# Exploring side-chain replacements in a minibinder for ribosomal protein uS10

The target is small ribosomal subunit protein uS10 from Dictyostelium discoideum.

Target sequence: MSMNPIKKTEETVAAPAVNKISITLTSRNPKSLEKVCADIITLAKNKKVKAKGPIRIPNKVLKITTRKSPCGEGTNTWDRFEMRIHKRVIHILSTQDFVKEMNTISIEAGVDVEVIMDKKEAKN

Starting binder sequence: DDEWAKLSMYDKIRLFLERPGPRRLLDEFPREMREALDRGLSAEEIRRINRRIVREMGAVAEPKEATAFRYVREWMRDVAQRVIEAVERRRAQ

Structure prediction before any mutation:
Amino acid sequence: MSMNPIKKTEETVAAPAVNKISITLTSRNPKSLEKVCADIITLAKNKKVKAKGPIRIPNKVLKITTRKSPCGEGTNTWDRFEMRIHKRVIHILSTQDFVKEMNTISIEAGVDVEVIMDKKEAKN
Amino acid sequence: DDEWAKLSMYDKIRLFLERPGPRRLLDEFPREMREALDRGLSAEEIRRINRRIVREMGAVAEPKEATAFRYVREWMRDVAQRVIEAVERRRAQ
């Protein structure tokens, strides 16, 4: 009963619990968002984990209007304020250990990270 | 509670700003910043106005709204900073 380092019959082995991990990153600051996305992709490459993205989700703009100004005309930029919300999605095919390792990434203030795992137990 | 967690950040911010308390303060903020620019208020005065409105908005924010409030707070700080810079440019010509 020798331990064989060559896994020539691994096709039928019960697969590790590989989850589809969806990482949603949201920020007002596109530079910070891109940095965190790059760090996540680099981590995935270093761990040899399959990753898709970052997928750029179209920006949503919150338009914040003031009360009616006396002038009423829309040429004054101070009458209309906008908040741009940048969003990226990265899809990772890995175990929960990858999420734990993501905690080693320095996430800049203002970037929100949401992780959603599909409950897939194996790659049947 | 679970319904809130499922919302996108955009929807959390939008719903926060649609509540009467935060909405009233959101309407006040641009007016105060426009007035500060028109009157050429100092950076310290503009920051004080910003801090007052942020404090009042934080007082009406619910615990679950903390992240939505943070987005708005940071946005207001950025706007106030732009107003400060605009006043300074007007003074320097």

All structures and outcomes here are computed rather than measured, so real binding may differ.

## Leu37Tyr

Q: Binder Leu37 rests against target Trp78. What would Leu37Tyr do to binding?

A: Probably very little, so the starting design remains the reference, the best so far. Tyrosine only grazes Trp78, and its ring seems to add nothing.

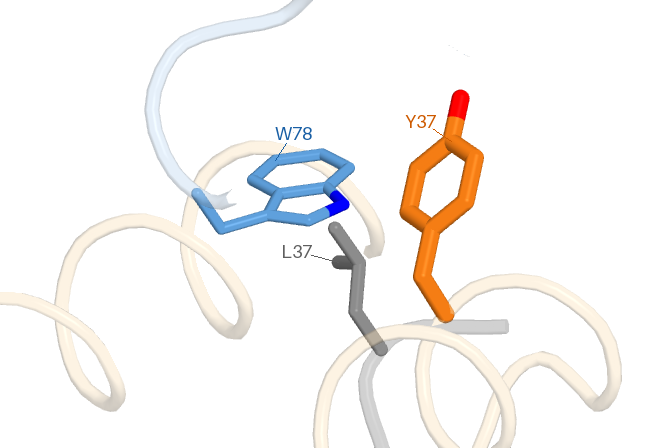
Leu37Tyr beside target Trp78, with the old side chain gray, the new one orange and the target blue. The close-ups each come from a single predicted structure, whose polar contacts are dashed; only those that persist from model to model count as bonds in the text.

## Tyr10Trp/Pro30Met/Tyr71Lys

Q: Binder Tyr10 touches target Lys60, Leu62 and Ile85, while Pro30 meets target Thr66. Binder Tyr71 lies against target Arg28, Met83 and Asp112, hydrogen bonding to Asp112 and the Thr26 backbone. Where does Tyr10Trp/Pro30Met/Tyr71Lys land relative to the reference?

A: Far below it, in the prediction. The binder cannot be placed reliably. Losing the ring at 71 may hurt, but any of the replacements could be responsible.

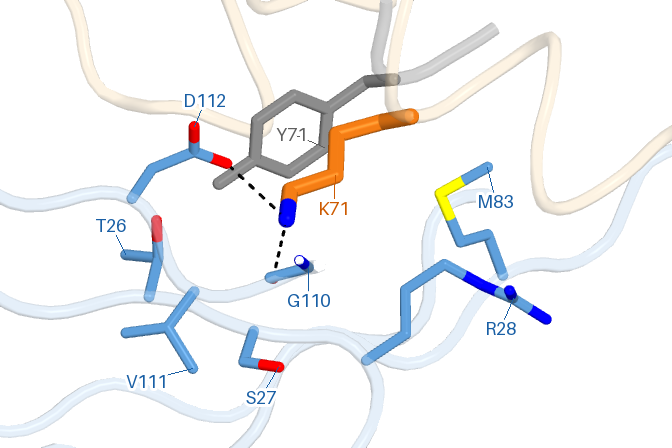
Tyr71Lys among target Thr26, Arg28, Met83 and Asp112.

## Thr67Ile

Q: Binder Thr67 just brushes target Asp112. How does Thr67Ile change affinity?

A: It probably lowers it. Isoleucine also only brushes Asp112, while binder Tyr10 loses target Ile85 and contacts around target Thr66 rearrange. A nonpolar group may be a poorer neighbor for the carboxylate.

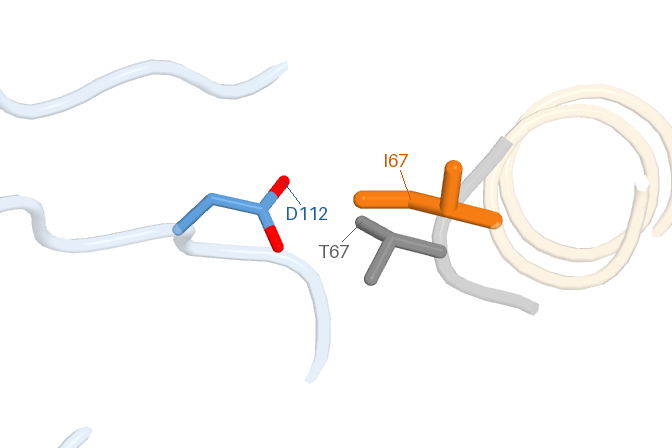
Thr67Ile near target Asp112.

## Met9Lys/Arg31Gln

Q: Binder Met9 touches target Thr26, and binder Arg31 sits near the like-charged target Arg67. Is Met9Lys/Arg31Gln likely to reinforce the interaction?

A: No, it likely stays as it is, and the reference stands. Lys9 forms salt bridges with target Asp112 and Glu114, and Gln31 meets target Pro70. Binder Tyr71 loses its hydrogen bond to Asp112, so gains and losses may cancel.

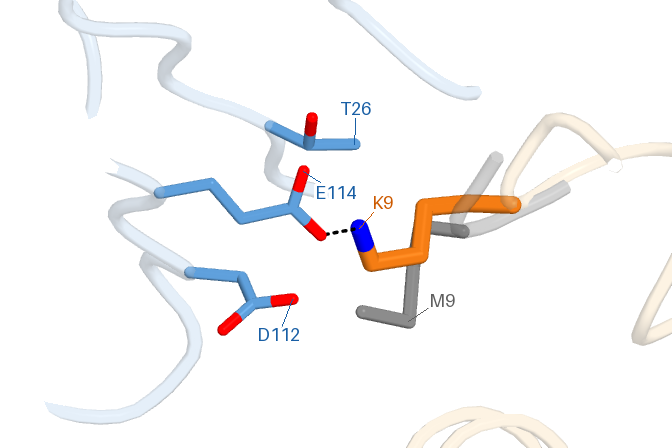
Met9Lys with target Thr26, Asp112 and Glu114.

## Met9Leu

Q: Suppose binder Met9, against target Thr26, takes the replacement Met9Leu instead. What happens to binding?

A: It probably weakens. Leucine still reaches Thr26, but binder Pro30 leaves target Thr66 and binder Arg23 approaches the positive target Arg67. The local contact does not explain the decline.

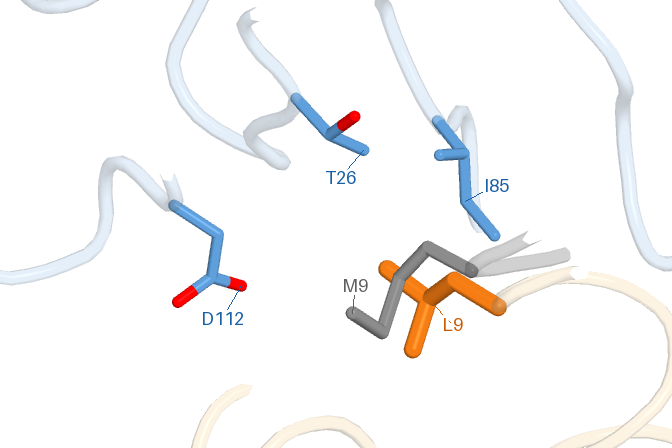
Met9Leu with target Thr26, Ile85 and Asp112.

## Arg14Tyr/Arg31Glu/Trp75Leu

Q: Binder Arg14 touches target Leu62, Arg31 lies near target Arg67, and Trp75 covers target Phe81 and Met83. How does Arg14Tyr/Arg31Glu/Trp75Leu compare with the reference?

A: It is predicted to fall below it. Tyr14 keeps Leu62 and hydrogen bonds to the target Lys63 backbone, while Glu31 has no lasting partner. Leu75 still meets Phe81 and Met83 but may cover them less fully, although its effect is not isolated.

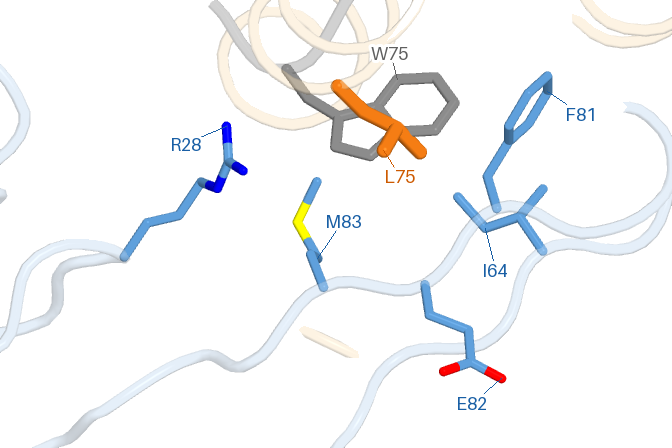
Trp75Leu near target Phe81, Glu82 and Met83.

## Leu26Trp/Val79Phe

Q: Binder Leu26 leans on target Ile64, while binder Val79 has no consistent target contact. What does Leu26Trp/Val79Phe do to affinity?

A: It probably reduces it. No dependable bound arrangement emerges. Both side chains grow, so crowding is possible, but it cannot be assigned to either.

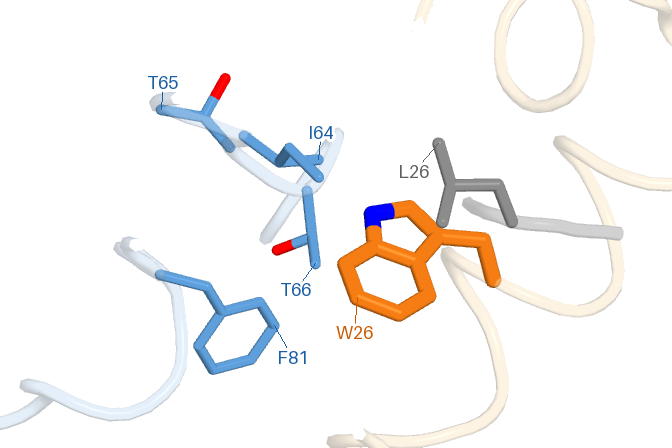
Leu26Trp with target Ile64, Thr65, Thr66 and Phe81.

## Arg34His/Tyr71Gln

Q: Binder Arg34 forms a salt bridge with target Asp79, and Tyr71 sits among target Thr26, Arg28, Met83 and Asp112. Would Arg34His/Tyr71Gln strengthen the interaction?

A: No, it likely undermines it, and the binder's placement becomes uncertain. Histidine is shorter than arginine and mostly neutral, and glutamine has no ring. Either difference could matter.

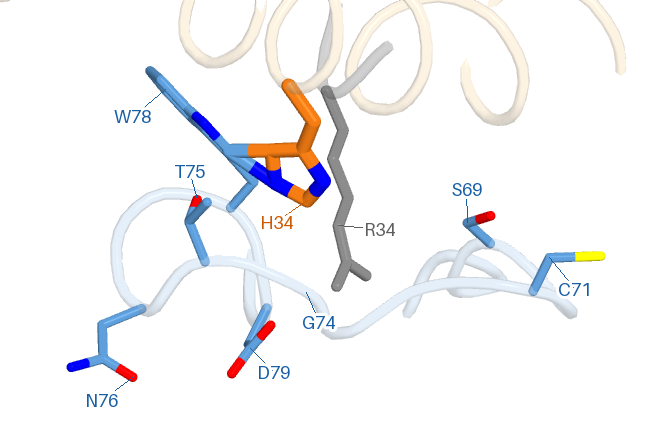
Arg34His near target Thr75, Trp78 and Asp79.

## Leu26Tyr/Tyr71Arg

Q: Binder Leu26 contacts target Ile64, and Tyr71 adjoins target Arg28, Met83 and Asp112. If Leu26Tyr/Tyr71Arg is introduced, what becomes of binding?

A: It probably weakens greatly, with no trustworthy pose to inspect. Arginine might pair with Asp112, but it might also repel Arg28, and the larger residue at 26 could contribute.

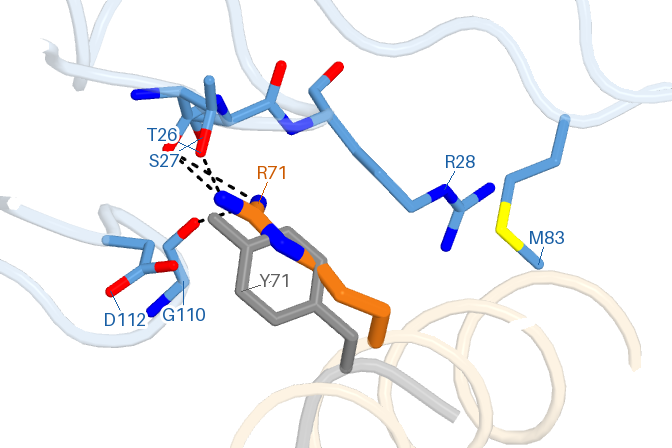
Tyr71Arg among target Thr26, Arg28, Met83 and Asp112.

## Asp27Leu/Tyr71Phe/Val83Ala

Q: Binder Asp27 grazes target Thr65, Tyr71 hydrogen bonds to target Thr26 and Asp112, and Val83 touches target Trp78. Where does Asp27Leu/Tyr71Phe/Val83Ala stand against the reference?

A: It is predicted to rise above it and becomes the new reference. Leu27 contacts target Thr66, Ala83 keeps Trp78, and Phe71 nestles among target Thr26, Ser27, Arg28, Met83 and Asp112. The tyrosine's hydrogen bonds appear dispensable here, though no single replacement can take the credit.

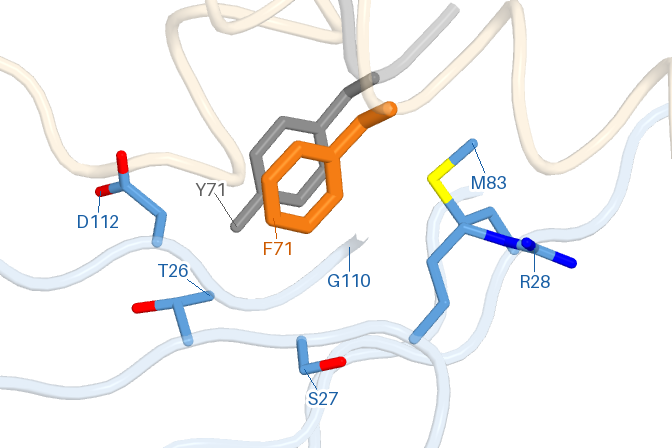
Tyr71Phe with target Thr26, Ser27, Arg28, Met83 and Asp112.

## Arg23Ser/Leu27Tyr/Ala83Leu

Q: Binder Arg23 has no regular target partner, Leu27 touches target Thr66, and Ala83 touches target Trp78. How does Arg23Ser/Leu27Tyr/Ala83Leu affect affinity?

A: It probably lowers it sharply. Neither Ser23 nor Tyr27 holds a target contact. Leu83 keeps Trp78, but binder Met33 loses that ring and binder Arg34 loses its bridge to target Asp79. The replacements may jointly shift the binder along this target loop.

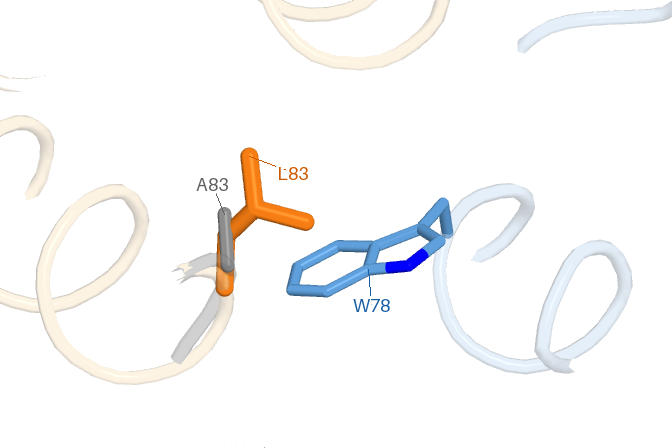
Ala83Leu beside target Trp78, with the old binder laid onto the new pose.

## Leu27Asp

Q: Binder Leu27 lies on target Thr66. Is the reversion Leu27Asp likely to reinforce the interaction?

A: No, it likely leaves it much the same, and the reference keeps leucine. Aspartate skims target Thr66 and Arg67, and some contacts with target Trp78 lapse. This suggests that the earlier gain owes little to position 27.

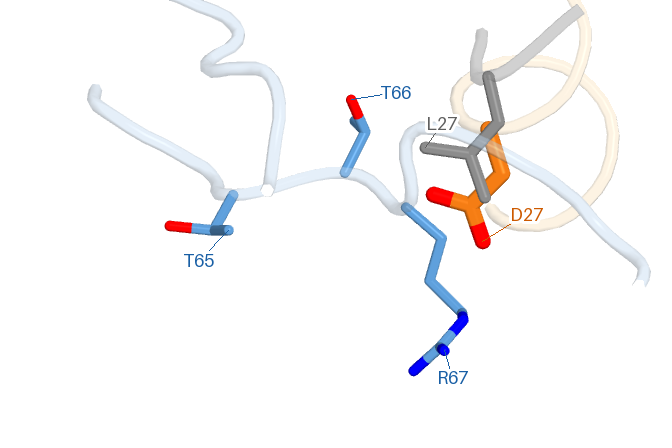
Leu27Asp with target Thr65, Thr66 and Arg67.

## Gly40Leu

Q: Gly40 sits in a binder loop without persistent target contact. What would happen to binding with Gly40Leu?

A: It would probably weaken severely. The bound pose is unreliable, so contacts offer no explanation. Glycine allows backbone angles that leucine disfavors, and this loop may need them to position the helices.

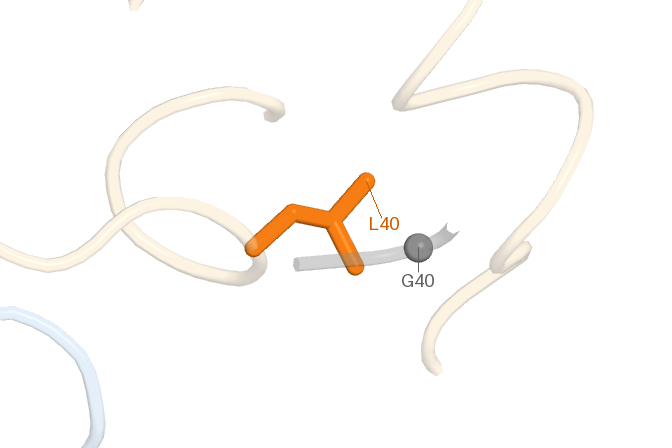
Gly40Leu, with the old binder laid onto the new pose and no target residue close enough to draw.

## Lys12Arg/Ala83Val

Q: Binder Lys12 has no settled target contact, and Ala83 meets target Trp78. Where does Lys12Arg/Ala83Val land relative to the reference?

A: Below it, as computed. Arg12 gains a salt bridge to target Glu114, and Val83 keeps Trp78. However, binder Met9, Leu27 and Met33 lose target Asp112, Thr66 and Trp78, respectively, which may outweigh the new bridge.

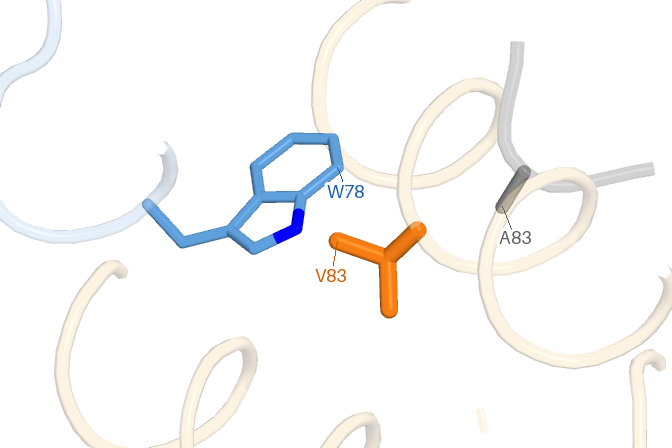
Ala83Val beside target Trp78.

## Val79Phe/Ala83Val

Q: Binder Val79 and Ala83 both touch target Trp78 in the reference. How does Val79Phe/Ala83Val change affinity?

A: It probably raises it, and this variant becomes the reference. Both new side chains contact Trp78, though binder Arg34 loses its bridge to target Asp79. More nonpolar surface around the tryptophan plausibly helps. Each replacement also appears in a poorer variant, so context seems to matter.

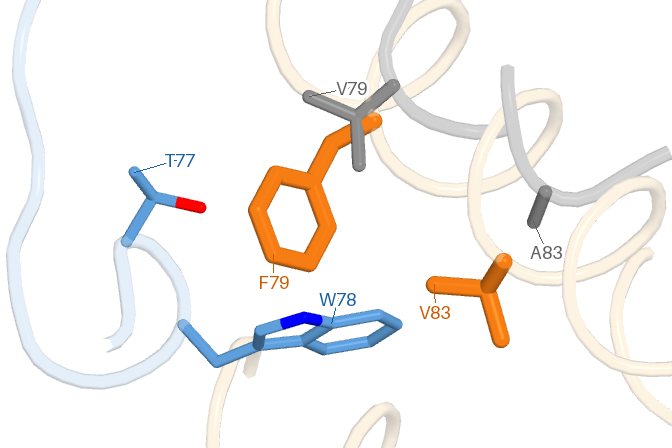
Val79Phe/Ala83Val with target Thr77 and Trp78.

## Pro30Leu

Q: Binder Pro30 now makes only glancing contact with target Thr66 and Trp78. Is Pro30Leu likely to strengthen the interaction?

A: Yes, it likely does, and the replacement is kept. Leu30 settles against target Thr66 and Arg80. Binder Arg34 regains its bridge to target Asp79, and binder Arg82 and Ala86 reach Trp78. Leucine may both fill space and steady the helix, since it has the backbone NH that proline lacks.

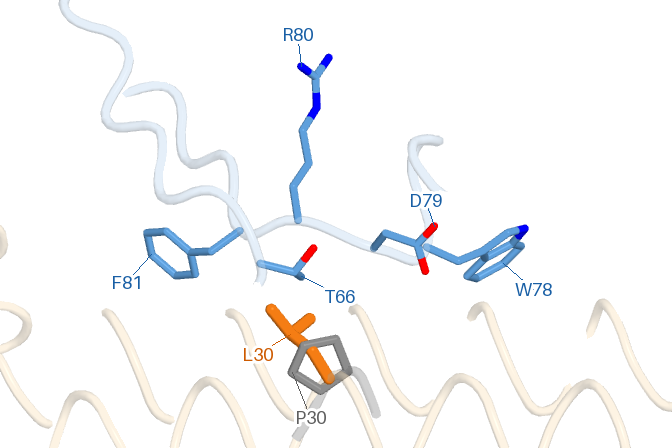
Pro30Leu with target Thr66, Trp78, Asp79 and Arg80.

## The final design and what the target favors

The last variant is the best overall and is predicted to be far better than the start. It carries Asp27Leu/Pro30Leu/Tyr71Phe/Val79Phe, with position 83 back at valine.

Final binder sequence: DDEWAKLSMYDKIRLFLERPGPRRLLLEFLREMREALDRGLSAEEIRRINRRIVREMGAVAEPKEATAFRFVREWMRDFAQRVIEAVERRRAQ

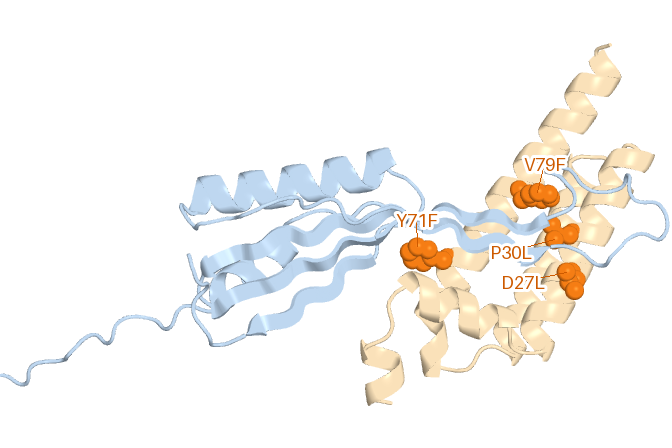
The final complex, with the target pale blue, the binder pale orange and side chains that differ from the start as orange spheres.

The predictions favor broad, mostly nonpolar coverage of the target's strands. Binder Tyr10, Ile13, Leu17, Leu26 and Trp75 together cover target Leu62, Ile64, Phe81, Met83 and Ile85. An aromatic ring at binder position 71 appears to suit the site between target Thr26, Arg28 and Asp112, and needs no hydroxyl.

They also favor surrounding target Trp78 with nonpolar groups such as binder Leu37, Phe79 and Val83. Leucine at binder position 30 is the only gain traced to a single replacement. Binder Arg34 and Asp78 supply salt bridges to target Asp79 and Arg28, while variants adding bridges to target Glu114 show no predicted benefit.

The predictions argue against leucine at binder positions 9 and 40 and isoleucine at 67. More tentatively, because these occur only in combinations, they disfavor lysine, arginine or glutamine at 71, large aromatics at 26, and leucine in place of Trp75.